Biochemist: The target is the lipopolysaccharide export system protein LptC from Candidatus Nitrosacidococcus: MDNFISTEIDEQGLPHHTLSGPRMVHYSENDVIDVTTPYIVFYQKDISPKWSAISERGLTKGNSDRIFLIGKVVIHQLDENGIEMDDMTIFTRNVRIELEKKYAETSQPTTMLSPSGRTDSVGARLYFNEDRVELISQVKGDYVSTGKP

The starting binder is a nanobody, numbered sequentially along its chain: QVQLVESGGGLVQAGGSLRLSCAASRRTSSIKSMAWFRQAPGKEREFVAKILDIGDATTYGDSVKGRFTISRDKGKNTVYLQMDSLKPEDTAVYYCAAGLSRANYLPPKYFTYWGQGTQVTVSS

In silico complex, binder last:
């Protein structure tokens, strides 16, 4: 399937999340779904911002709530126009997404960029409904000076 | 502002090949995708190909799939369109475009920066 968009609707009939990409292949023998550069958007009803996640490859199974984002993973907050915000960005690898919960986790080295600076860790948990990121271990921060010309 | 400059257009016989280049005036992390569009006289701009900044993911229009290849250099400051097995129907002005989102958006309105275009003419 090429240039696909899959939209999941919540119990109130509003978008819960979307999954899109240039290509998806479903292997009926083992019920594996292989997605090229999956792009996931998590919606919030009354609160901006929304969140996006993209990876090099995605694997899931039919009717599974879980998708594995494989390789390089980039996660952004989105502005009101759906544009990825560079100053609210997480770089990592190999992320497990639980779609219904709007939750992500990884055990891999992670870099978080925020308006206050850069933070690195090993491992992260992301709670998209709460706009919350937990950095698990080896946490090191580097602040951006507000007086920079 | 990012300026996009296309090159490599020209006249070629049907069945031939051309390689288009698009150089951005500067590399910026805000650019998430690069694309080619084309416009023949009297027609609307048509999506040709797109490449993302992650995974080198590519998308092609149906009329060029299998014949055209989009790619980028290691610096990701230049994108290329290799056009093989050219047909007279491929005659158009080709435009380079850059987008600020990794979503799989194809219509021209989702692209922020545009080049001036380069003419490709394919003769019978």
């Amino acid at each position: 399937m090429d240039n696909f968009i899959s939209t999941e609707i919540d119990e109130q009939g509003l978008p819960h999340h979307t999954l899109s990409g240039p290509r998806m292949v479903h292997y009926s023998e083992n019920d594996v779904i292989d997605v090229t550069t999956p792009y996931i958007v998590f919606y919030q009803k009354d609160i901006s911002p929304k969140w996006s996640a993209i990876s090099e490859r995605g694997l899931t199974k039919g009717n599974s709530d879980r998708i594995f984002l494989i390789g390089k993973v980039v996660i952004h907050q989105l502005d009101e126009n759906g544009i990825e915000m560079d100053d609210m960005t997480i770089f990592t690898r190999n992320v497990r997404i639980e779609l219904e919960k709007k939750y992500a986790e990884t055990s891999q080295p992670t870099t978080m960029l925020s308006p206050s600076g850069r933070t690195d860790s090993v491992g992260a948990r992301l709670y998209f409904n709460e706009d919350r990121v937990e950095l698990i271990s080896q946490v090191k921060g580097d602040y951006v000076s507000t007086g920079k010309p | 502002q990012v300026q996009l400059v296309e090159s490599g257009g020209g006249l070629v016989q049907a069945g031939g090949s051309l390689r288009l280049s698009c150089a951005a005036s500067r590399r910026t992390s805000s650019i998430k995708s690069m694309a080619w569009f084309r416009q023949a006289p009297g027609k609307e701009r048509e999506f040709v190909a797109k490449i993302l900044d992650i995974g080198d993911a590519t998308t092609y229009g149906d009329s060029v799939k299998g014949r055209f290849t989009i790619s980028r250099d290691k610096g990701k400051n230049t994108v290329y369109l290799q056009m093989d097995s050219l047909k007279p129907e491929d005659t158009a002005v080709y435009y380079c475009a850059a987008g600020l989102s990794r979503a799989n958006y194809l219509p021209p309105k989702y692209f922020t920066y545009w080049g001036q275009g380069t003419q490709v003419t394919v003769s019978s």

Structural biologist: Every structure and every effect on binding discussed here is predicted by computation, not measured.

Biochemist: What does N104L do in the binder's CDR3?

Structural biologist: It is predicted to be tolerated. The asparagine hydrogen-bonds to target N3 and rests against G21; leucine gives up the bond but touches both residues. Elsewhere, binder K32 reaches target H76, while binder A103 leaves target Y39. These exchanges may cancel out, and the starting design remains the running best.

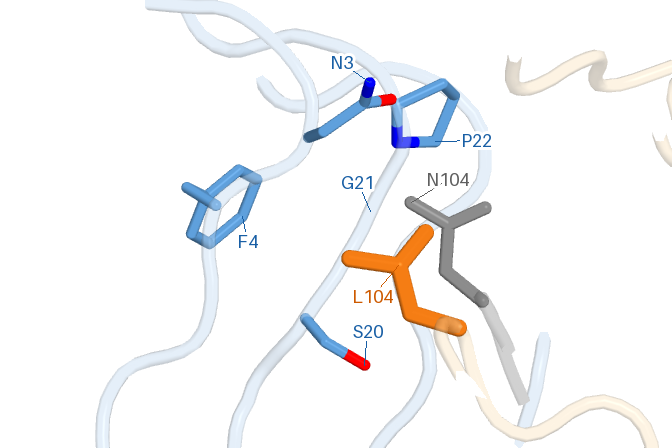
N104L beside target N3, G21 and P22, with the old side chain gray, the new one orange and target residues blue. The close-ups each come from a single predicted structure, whose polar contacts are dashed; a bond that most other predictions lack is treated as absent in the text.

Biochemist: And S101Y, in the same loop?

Structural biologist: Predicted affinity falls sharply. The serine only grazes target Y39, G82 and E84, and with tyrosine the binder has no reliable placement. A large ring may not fit there, though that is an inference from the earlier structure.

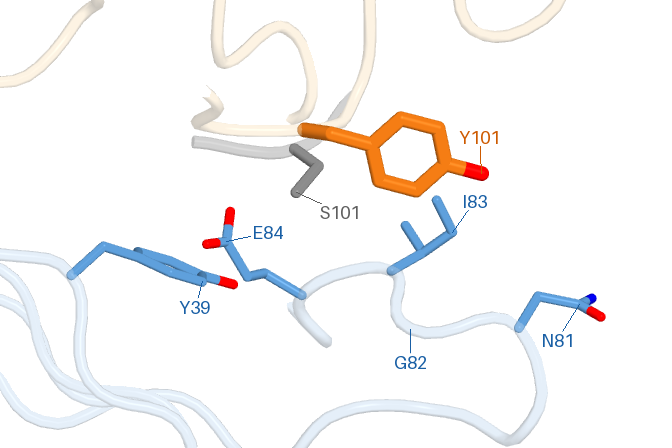
S101Y laid onto the earlier design's pose, near target Y39, G82 and E84.

Biochemist: How does the CDR3 pair L100N/R102P fare?

Structural biologist: The modelled interaction is about as strong as before, so neither edit is kept. Position 100 loses its contact with target I83. Proline gives up the arginine's salt bridge and backbone hydrogen bond to target E84, and its hydrogen bond to H76, yet still lies against Y39, I54 and E84. That suggests covering this surface matters more than carrying a charge.

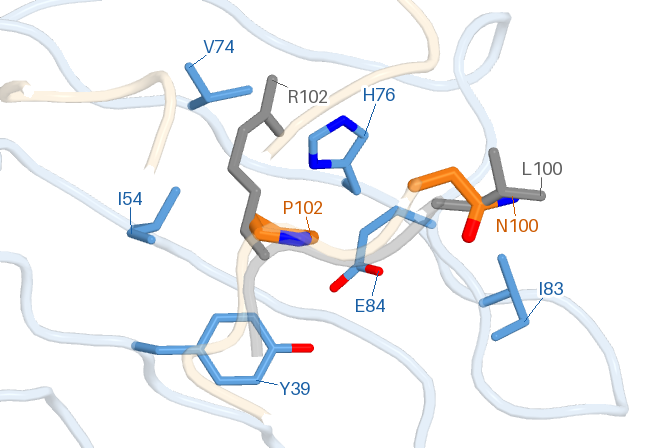
L100N/R102P with target Y39, I54, H76, I83 and E84.

Biochemist: What about A103H/N104V, just along the loop?

Structural biologist: That is a large predicted loss. Alanine sat against target Y39 and asparagine engaged N3 and G21, but the edited binder finds no convincing pose. Histidine adds bulk and valine branches close to the backbone; either could be responsible.

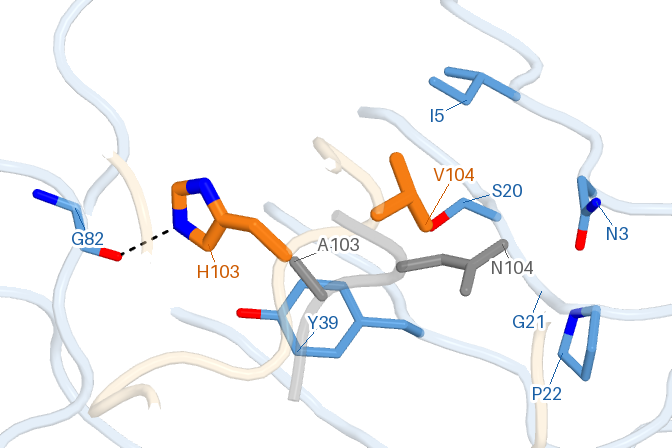
A103H/N104V near target N3, G21 and Y39.

Biochemist: A57D/S101T pairs a CDR2 edit with a CDR3 edit. What follows?

Structural biologist: It is expected to hurt badly. Binder A57 made a small contact with target T37, and S101 skirted Y39, G82 and E84; afterwards the complex is too uncertain to read. Aspartate brings a charge to a methyl group's place, and threonine could crowd position 101, but their effects cannot be separated.

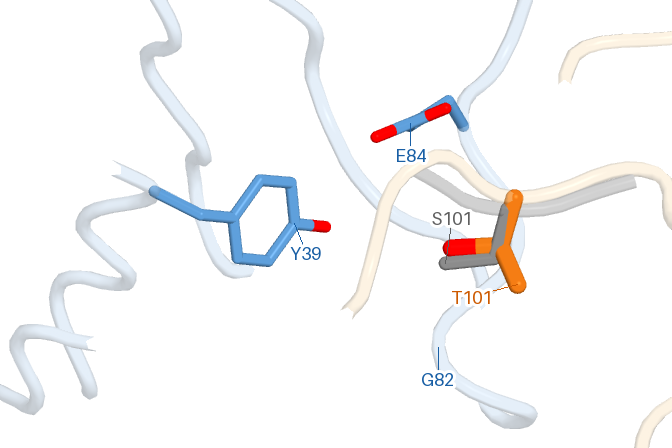
S101T laid onto the earlier design's pose, beside target Y39, G82 and E84.

Biochemist: And L52I/L106Y, again in CDR2 and CDR3?

Structural biologist: Predicted affinity hardly moves. Both leucines were only marginally in touch with the target. Isoleucine now settles against target T37, tyrosine contacts and hydrogen-bonds to N3, and binder S30 gains a hydrogen bond to target D86. The contacts do not explain why these additions bring no benefit, and the running best is unchanged.

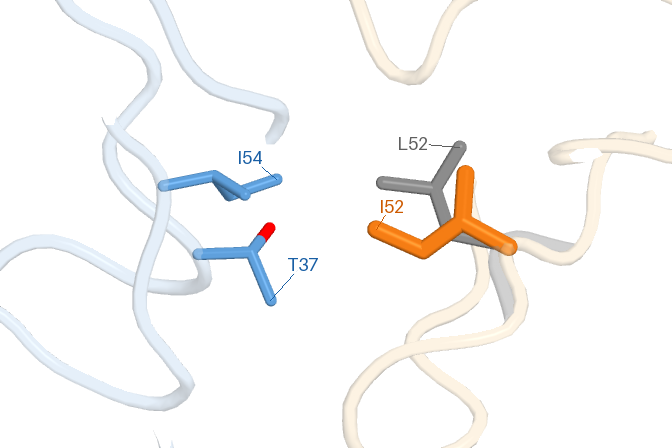
L52I next to target T37 and I54.

Biochemist: What happens with A103F alone?

Structural biologist: It is predicted to be severely damaging. Alanine's contact with target Y39 gives way to no dependable binding arrangement at all. With the earlier histidine design, this suggests that position 103 has room for a methyl group but not a ring.

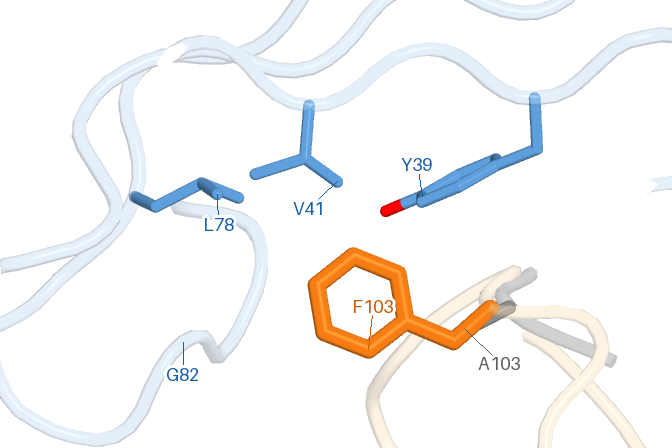
A103F among target Y39, V41, L78 and G82.

Biochemist: And the CDR3 edit L100V?

Structural biologist: It is predicted to be neutral. Leucine leans on target I83, whereas the shorter valine merely brushes I83 and E84. As in the design containing L100N, that hydrophobic contact appears dispensable. The starting design still stands.

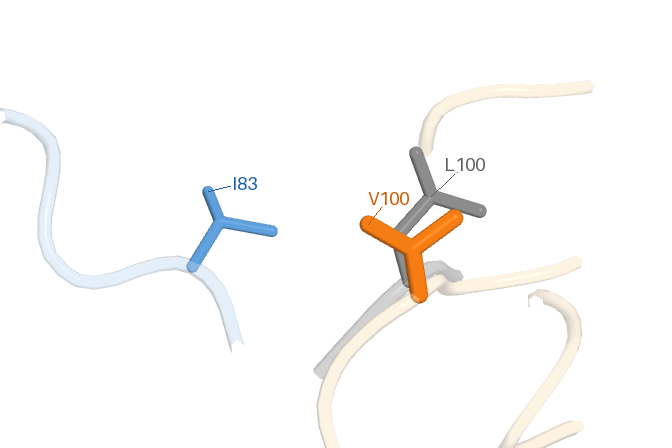
L100V beside target I83.

Biochemist: What comes of I54V/L106R, in CDR2 and CDR3?

Structural biologist: The modelled interaction gets much weaker. The binder's I54 lay across the target's own I54, S55 and K72, while binder L106 hardly reached target N3. The new design has no trustworthy pose. Valine may cover too little of those strands, or arginine may be poorly accommodated; the pair leaves this open.

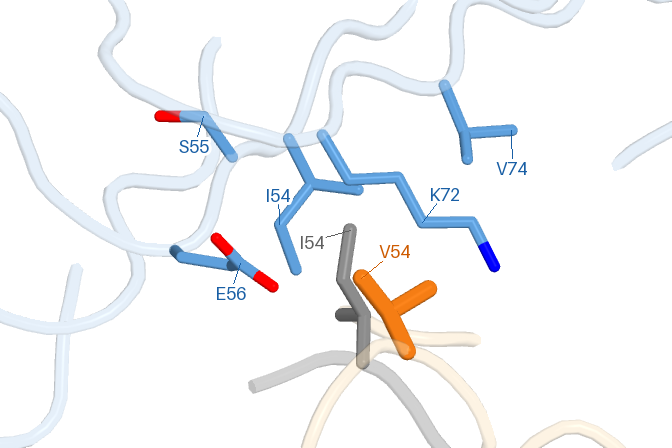
I54V facing target I54, S55, E56, K72 and V74.

Biochemist: And I54T by itself?

Structural biologist: Predicted affinity drops steeply. Isoleucine's contacts with target I54, S55 and K72 are replaced by no clear docking position. Threonine is both smaller and more polar, so this patch probably needs substantial nonpolar surface from the binder.

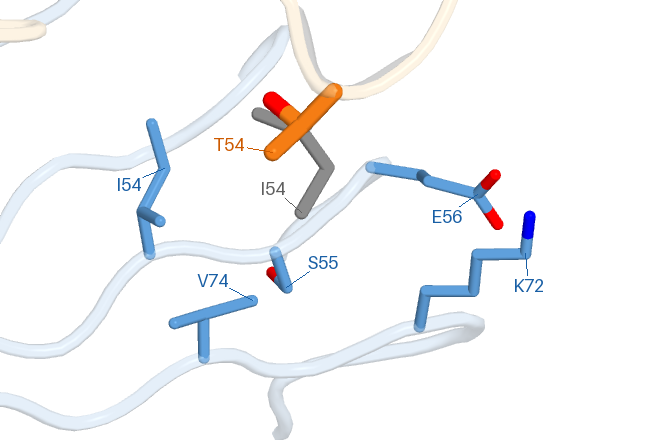
I54T laid onto the earlier design's pose, with target I54, S55 and K72.

Biochemist: Back in CDR3, what does R102Y do?

Structural biologist: It is expected to help, and it becomes the running best. Tyrosine keeps the arginine's contacts with target Y39, I54 and E84, including the backbone hydrogen bond, but loses the salt bridge and the bond to H76. Binder S101 gains a hydrogen bond to target E84, while binder L100 lets go of I83. A broad ring plausibly suits the aromatic and aliphatic surface of Y39 and I54 better than a flexible, charged chain.

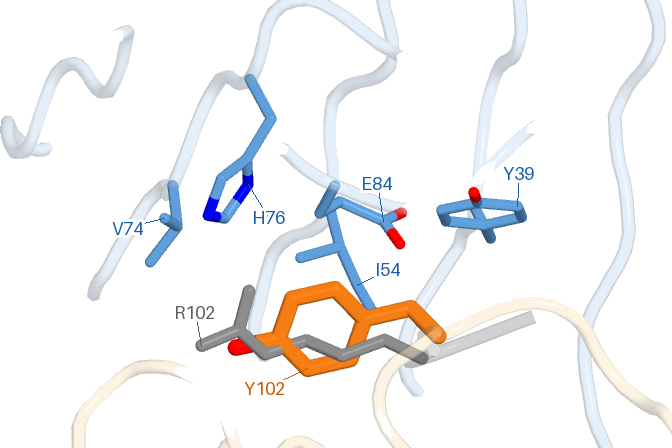
R102Y against target Y39, I54, H76 and E84.

Biochemist: With Y102 in place, what about I54Y/G55F in CDR2?

Structural biologist: That is a large predicted gain, and both edits join the running best. Isoleucine had covered target I54, S55, E56 and K72, with the glycine barely reaching T37 and E56. Now binder F55 takes over that patch and extends to V74, while binder Y54 lies against K72, V74 and F91 and makes a backbone hydrogen bond to K72. Further off, binder S29 hydrogen-bonds to target D86, binder Y102 meets target H76, and binder N104 bonds to the backbone of target G21. The rings probably bury more of the strand surface, including the lysine's nonpolar stem, but neither edit can take the credit alone.

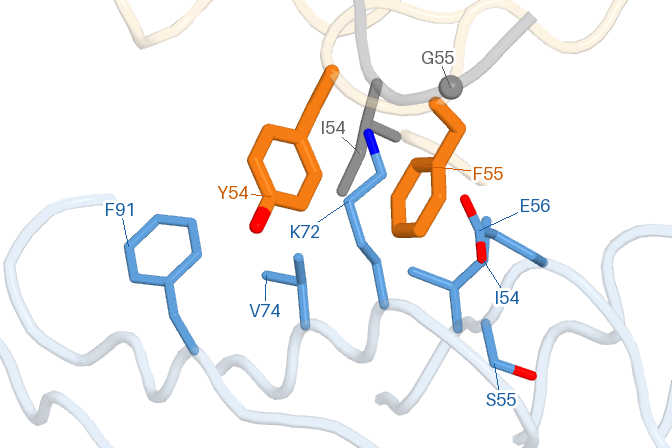
I54Y/G55F with the old binder laid onto the new pose, showing target I54, S55, E56, K72, V74 and F91.

Biochemist: F55Y adds a hydroxyl to that new phenylalanine. What is the result?

Structural biologist: The modelled interaction weakens greatly. Tyrosine retains target E56 and K72 but loses I54, S55 and V74. Binder Y54 also loses its backbone bond to K72, and binder N104 its bond to target N3, although binder Y105 picks up target I5. The hydroxyl may be hard to bury there, displacing the ring. F55 stays.

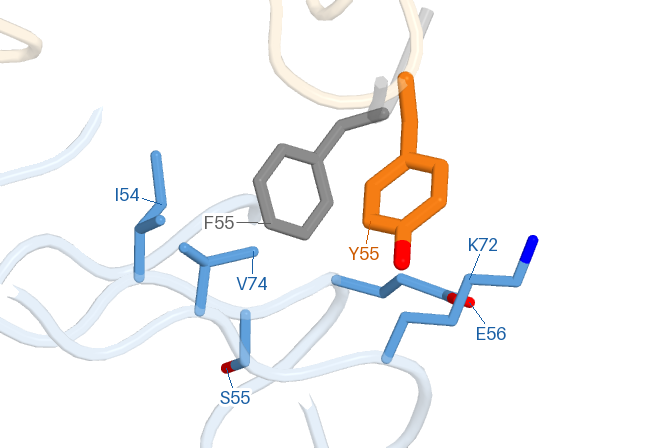
F55Y with target I54, S55, E56, K72 and V74.

Biochemist: How about N104G in CDR3?

Structural biologist: It is expected to hurt. Here the asparagine hydrogen-bonds to target N3 and the G21 backbone, and nestles against G21 and P22; glycine only skims S20. Binder Y102 loses target H76, while binder Y105 gains target I5. Since leucine was tolerated in the starting design, filling this space may matter as much as the hydrogen bonds. N104 is retained.

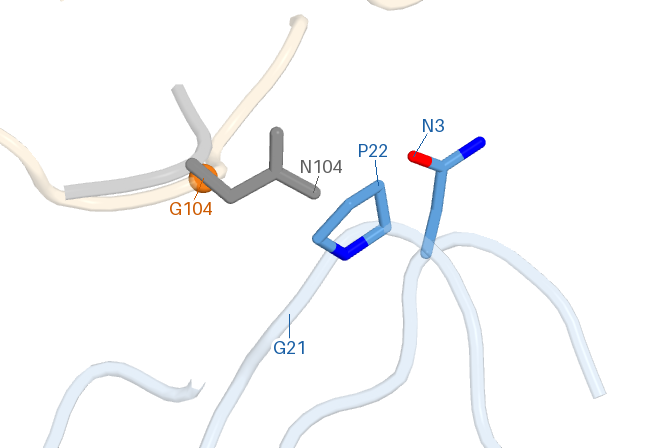
N104G near target N3, G21 and P22.

Biochemist: And F111Y, later in CDR3?

Structural biologist: Predicted affinity is essentially unchanged. Neither ring makes lasting contact with the target, so the hydroxyl presumably has little to affect. The edit is not carried forward.

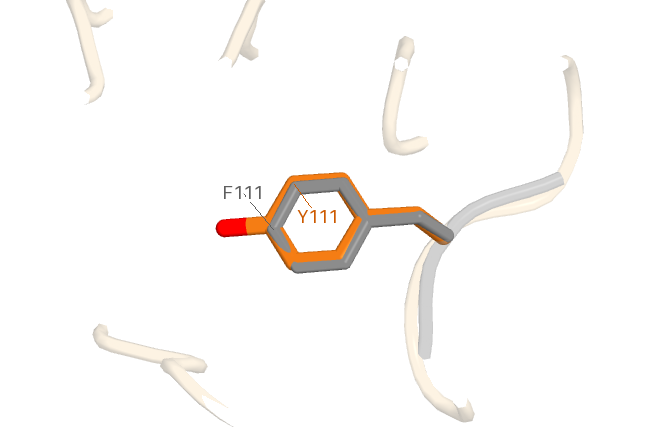
F111Y, with no target residue close enough to be drawn.

Biochemist: Which design comes out best overall?

Structural biologist: The one carrying I54Y/G55F/R102Y, with a confidently modelled interface and much higher predicted affinity than the start. Its sequence is: QVQLVESGGGLVQAGGSLRLSCAASRRTSSIKSMAWFRQAPGKEREFVAKILDYFDATTYGDSVKGRFTISRDKGKNTVYLQMDSLKPEDTAVYYCAAGLSYANYLPPKYFTYWGQGTQVTVSS

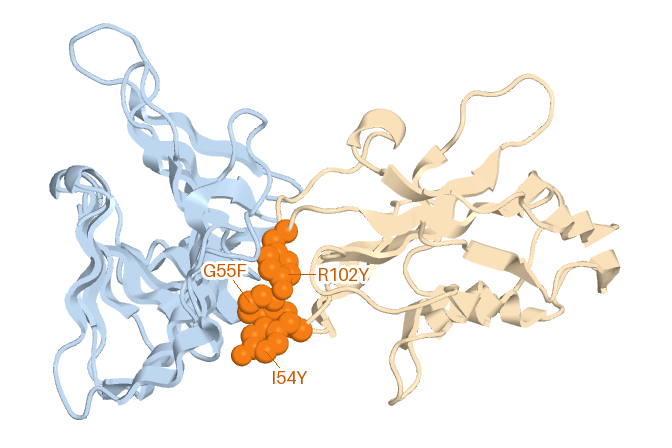
The whole final complex, with the target pale blue, the binder pale orange and side chains that differ from the start as orange spheres.

Biochemist: So what does this target want from a binder?

Structural biologist: The predictions favor aromatic rings over its strands: binder Y54 and F55 together across target I54, K72, V74 and F91, and binder Y102 against target Y39, I54 and H76. Beside these, they favor small residues, with serine at 101 bonding to target E84 and alanine at 103 against Y39. Position 104 prefers a side chain that reaches target N3 and G21, as asparagine does. In CDR1, binder S29 and S30 hydrogen-bond to target D86 and K32 forms a salt bridge with it, though no edit tests them. Positions 100 and 111 look permissive. The predictions argue against rings at 101 or 103, a small polar residue at 54, a hydroxyl on the ring at 55, and glycine at 104.